Mutating a nanobody against DNA polymerase III subunit psi

Target, DNA polymerase III subunit psi: MTSRRDWQLQQLGITQWSLRRPGALQGEIAISLPEHIRLVMVAETPPSLTEPLISDILRALAVTPDQVLQLTPERVAMLPQDSRCNSWRLGTEASLPLAGAQVSTPAFDELQTSAPARRALWQQICAHEHDFYPQHG

Starting nanobody, numbered sequentially along the chain: QVQLVETGGGLVQAGGSLRLSCATSGFISSAAMVGWYRQAPGKERELVASIFLGGSIYYADSVKGRFTISRDNAKNTISLEMNSLKPDDTAVYYCNIVDFETGIESNWGQGTQVTVSS

All structures here are computed, and each outcome reflects how a prediction rates the interface, with nothing measured.

1. What does L53I do in the nanobody's CDR2? Result: predicted affinity rises. Leucine only grazes the target's C126 and E129, whereas isoleucine packs against C126. Branching closer to the backbone probably puts nonpolar surface where the cysteine can meet it. This variant becomes the parent, the design on which further mutations are made.

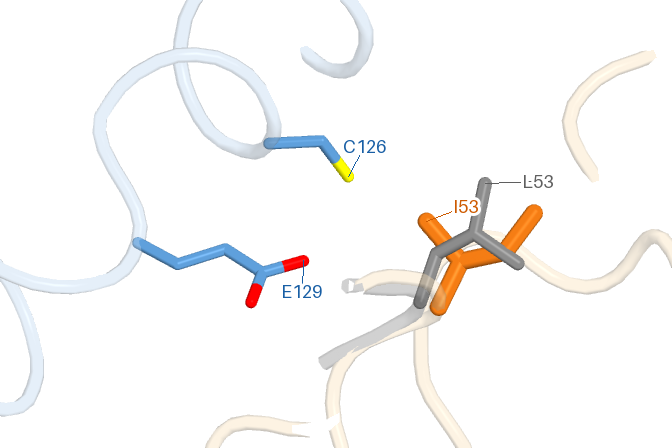
L53I beside the target's C126 and E129, with the old side chain gray, the new one orange and target residues blue. In every panel, a dashed line is a polar contact in that particular model; the text goes by what most predictions agree on, which may be fewer bonds.

2. How do I53M and I57T in CDR2 fare together with V98L and F100L in CDR3? Result: the variant underperforms badly in silico. In the parent, I53 meets the target's C126, V98 rests on W122, and F100 covers W122, Q123 and C126, while the binder's I57 hardly touches anything. The variant has no reliable pose. Reshaping three neighboring contacts may be too much, but no single mutation can be blamed.

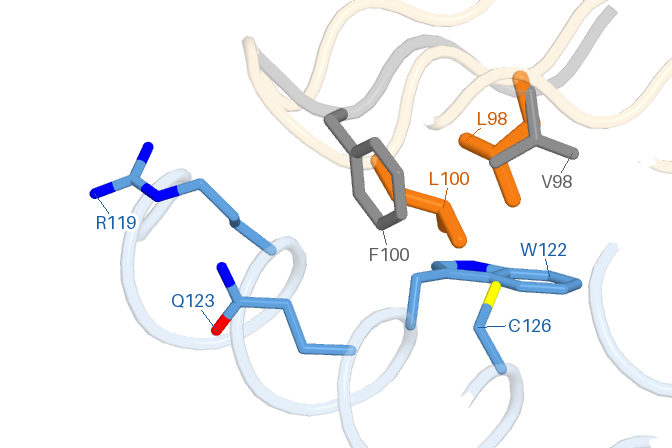
F100L and V98L near the target's R119, W122, Q123 and C126, with variant and parent overlaid.

3. What follows from Y58N in CDR2? Result: predicted affinity falls. Tyrosine packs against the target's A62 and Y133, while the smaller, polar asparagine keeps only Y133. The binder's L47 picks up A62, but its S50 loses a hydrogen bond to Y133, and CDR3 contacts rearrange. A broad ring seems better suited to spanning this patch.

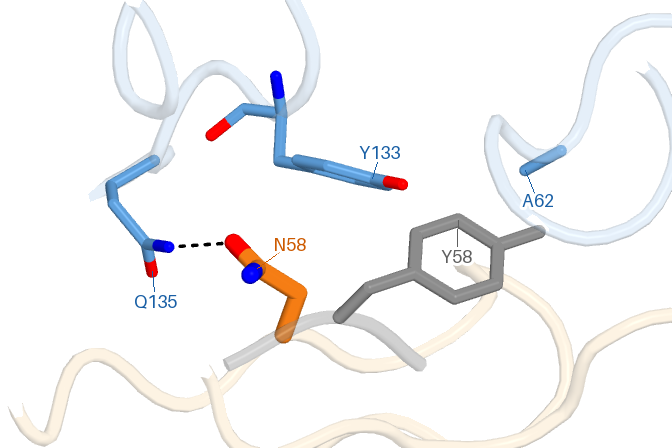
Y58N with the target's A62, Y133 and Q135.

4. What happens with S50T, F52A and G54M in CDR2, plus E105Y in CDR3? Result: predicted affinity falls sharply. The parent's S50 hydrogen-bonds to the target's Y133, F52 packs on I125, C126, E129 and Y133, and the G54 backbone bonds to E129. E105 sits near the like-charged target D56. No dependable pose emerges for the variant, so any benefit from removing that repulsion is hidden, perhaps by disruption of CDR2.

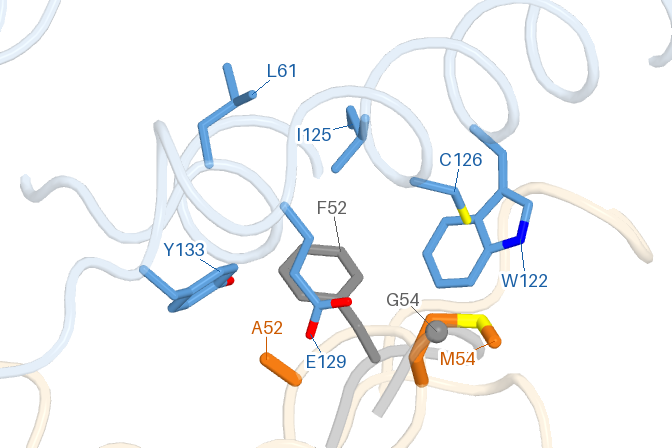
F52A and G54M among the target's L61, W122, I125, C126, E129 and Y133.

5. How does M33L in CDR1 compare with the parent? Result: it underperforms by a wide margin in silico. Methionine packs against the target's A60, and with leucine the prediction cannot place the binder with confidence. Both are hydrophobic, so the site may need methionine's slender, flexible chain, though the contacts alone do not explain so large an effect.

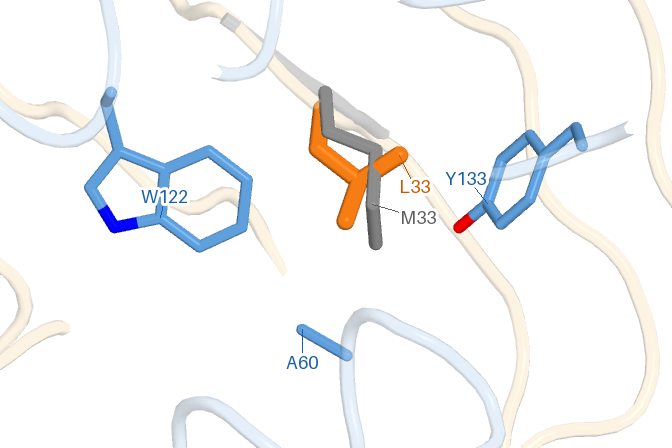
M33L near the target's A60, W122 and Y133, with variant and parent overlaid.

6. What comes of combining F52I, G54W and I57L in CDR2 with V98M in CDR3? Result: this combination underperforms in silico. The binder adopts a different pose. Residue 52 keeps the target's Y133 but trades I125, C126 and E129 for A62. W54 spreads over W122, C126, E129, Y133 and H136 in place of glycine's backbone bond to E129. Residue 98 leaves W122 for the target's D56 and I57, and the binder's L57 has no lasting contact. The new packing apparently does not make up for the old arrangement.

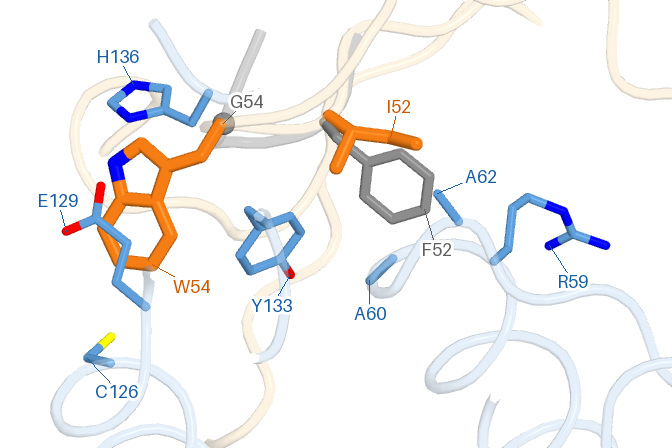
F52I and G54W with the target's R59, A60, A62, C126, E129, Y133 and H136, the two designs overlaid.

7. What does G54N do in CDR2? Result: there is a steep fall in predicted affinity. Asparagine packs on the target's C126, but the backbone hydrogen bond to E129 disappears and the pose shifts. Despite some new contacts elsewhere, the binder's R45 leaves target R59, S50 loses its bond to Y133, and F52 leaves I125. Glycine probably lets the loop approach E129 more closely than a side chain allows.

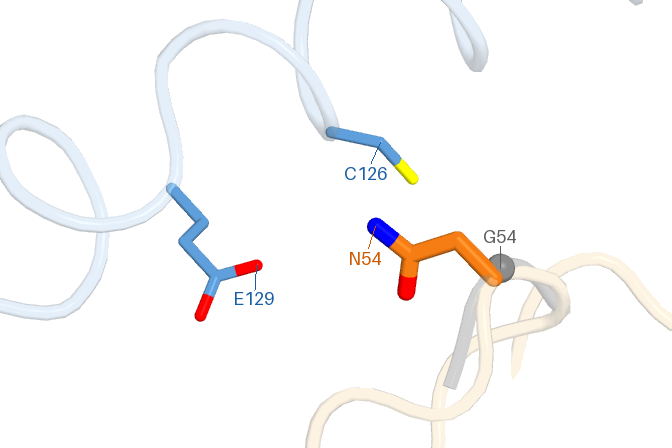
G54N beside the target's C126 and E129, with the two designs overlaid.

8. What is the effect of I104R in CDR3? Result: the variant outperforms the parent in silico. Isoleucine packs on the target's R118, and arginine keeps that contact while also reaching the target's L53. The long side chain's extra packing seems to outweigh having two positive charges close together. I104R is carried forward.

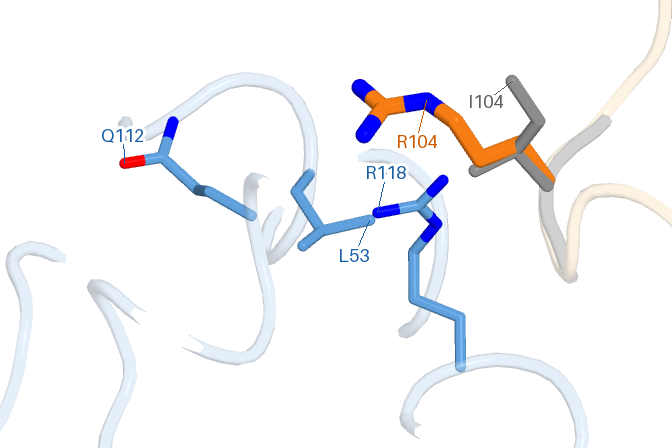
I104R with the target's L53, Q112 and R118.

9. How does CDR2 respond to F52L, S56T, I57L and Y59I together? Result: predicted affinity rises. L52 keeps the target's E129 and Y133 but gives up I125 and C126. T56 preserves serine's hydrogen bonds to E129 and adds packing on H130. The binder's residue 57 stays peripheral, and its residue 59 loses a backbone bond to target Q135. Elsewhere, the I53 backbone gains a bond to E129, M33 moves from W122 to Y133, and S50 loses its bond to Y133. A closer fit around E129 may explain the gain, though the mutations cannot be credited separately. All four join the parent.

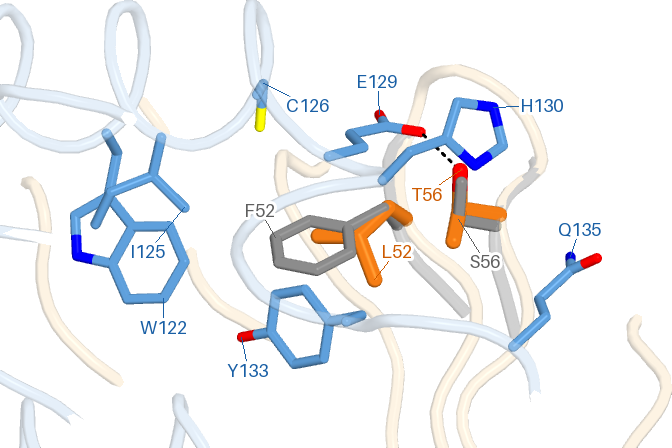
F52L and S56T among the target's W122, I125, C126, E129, H130, Y133 and Q135.

10. What about L52Y, I53L, L57V and Y58F, all in CDR2? Result: in silico, the variant underperforms severely. The parent's L52 and I53 engage the target's C126, E129 and Y133 between them, Y58 lies on A62 and Y133, and L57 only brushes the surface. The variant yields no trustworthy pose. I53L reverses an earlier gain and may contribute, but added bulk at 52 or the missing hydroxyl at 58 could also matter.

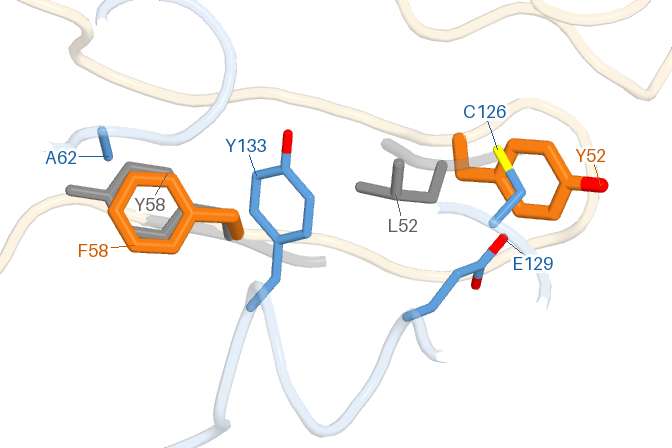
L52Y and Y58F near the target's A62, C126, E129 and Y133, with variant and parent overlaid.

11. What happens with G54K in CDR2? Result: predicted affinity falls a long way. Glycine bonds to the target's E129 through its backbone, and lysine leaves the binder without a convincing pose. Although lysine could in principle pair with glutamate, room or backbone flexibility seems to matter more here, as with asparagine.

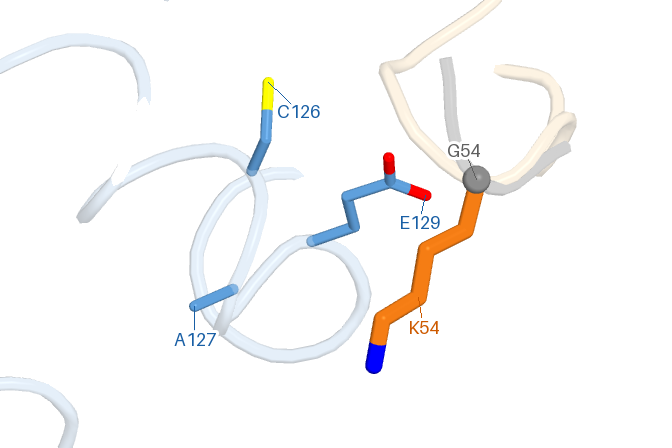
G54K near the target's C126, A127 and E129, with variant and parent overlaid.

12. How does F100Y fare in CDR3? Result: predicted affinity is essentially unchanged. Tyrosine keeps phenylalanine's packing on the target's R119, W122 and Q123 but loses C126, and the binder's I53 loses its backbone bond to E129. The ring seems to do the main work, with no evident gain from the hydroxyl. The parent keeps F100.

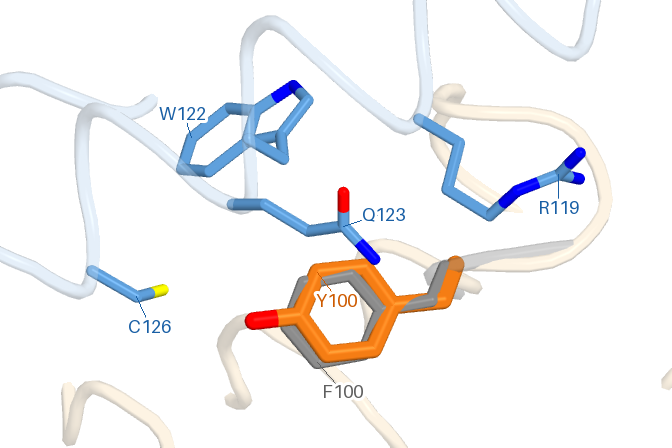
F100Y with the target's R119, W122, Q123 and C126.

13. What does G103F bring to CDR3? Result: a large fall in predicted affinity. Glycine lightly touches the target's R118, R119 and W122, whereas phenylalanine packs on the target's D56, I57, R118, L121 and W122. The pose shifts and nearby CDR3 residues gain contacts, but the binder's M33 loses A60 and Y133, and its Y37 loses R59. The ring probably wins local packing by levering other parts of the binder away.

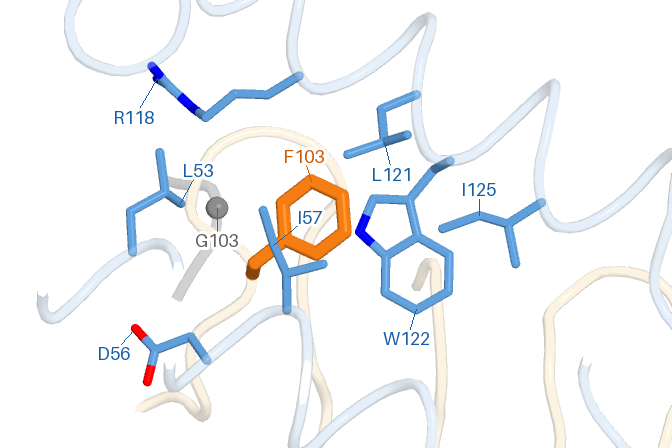
G103F among the target's L53, D56, I57, R118, L121, W122 and I125, with the two designs overlaid.

14. What follows from A32S in CDR1? Result: the variant greatly underperforms in silico. Alanine's methyl group packs against the target's W122, and with serine no pose is predicted with confidence. A hydroxyl may be costly to bury against the tryptophan ring without a hydrogen-bonding partner.

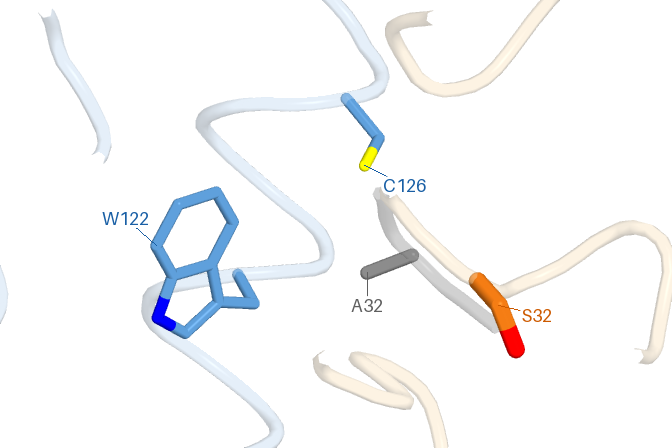
A32S near the target's W122 and C126, with variant and parent overlaid.

15. How does I53F in CDR2 compare with the parent? Result: predicted affinity falls heavily. Phenylalanine keeps the target's C126 and adds W122, but the backbone bond to E129 is gone. As the pose shifts, the binder's A32 leaves W122 and T56 loses its hydrogen bonds to E129. The ring appears too bulky for the space that isoleucine fills.

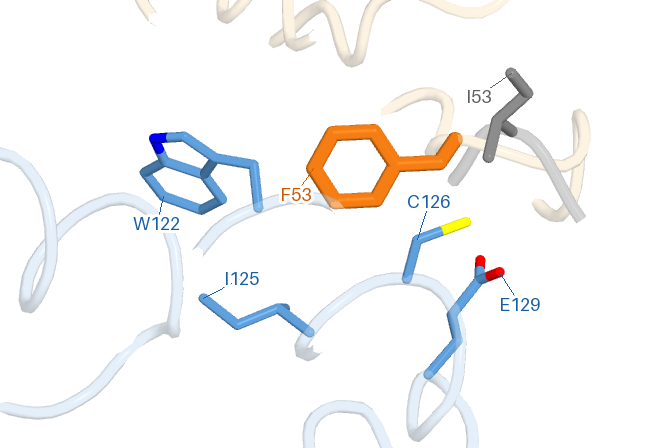
I53F with the target's W122, I125, C126 and E129.

The best design overall is variant 9, carrying F52L, L53I, S56T, I57L, Y59I and I104R. Its predicted affinity is far above that of the starting nanobody, and its interface is modelled with confidence.

Final sequence: QVQLVETGGGLVQAGGSLRLSCATSGFISSAAMVGWYRQAPGKERELVASILIGGTLYIADSVKGRFTISRDNAKNTISLEMNSLKPDDTAVYYCNIVDFETGRESNWGQGTQVTVSS

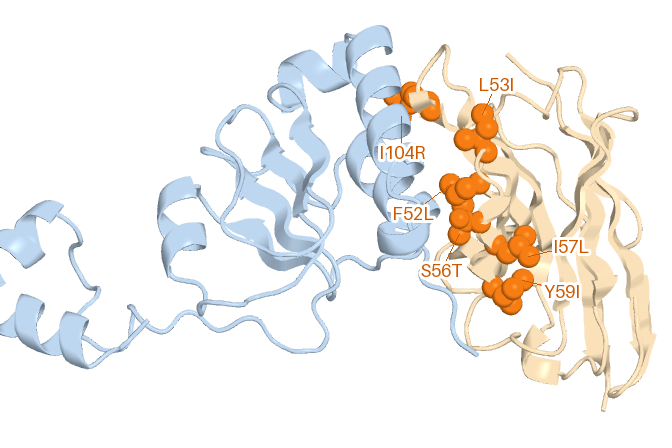
The whole final complex, with the target pale blue, the binder pale orange and side chains that differ from the start as orange spheres.

The predictions favor a binder that covers the target's helical stretch around W122 and C126 with closely fitted nonpolar side chains: alanine at 32, isoleucine at 53, valine at 98 and an aromatic ring at 100. The target's E129 is met by hydrogen bonds from T56 and the backbones of I53 and G54, with L52 packed alongside. The binder's M33 and Y58 cover target A60, A62 and Y133, while framework residues Y37 and R45 rest on target R59. At 104 the predictions prefer arginine, which packs on the target's L53 and R118 and, in the final model, forms a salt bridge with D56.

They disfavor replacing the binder's glycines at 54 and 103 with larger residues, placing a ring at 53, introducing serine at 32 or leucine at 33, and swapping the ring at 58 for a small polar group. On this target, added contacts appear to help only when the rest of the binder stays seated.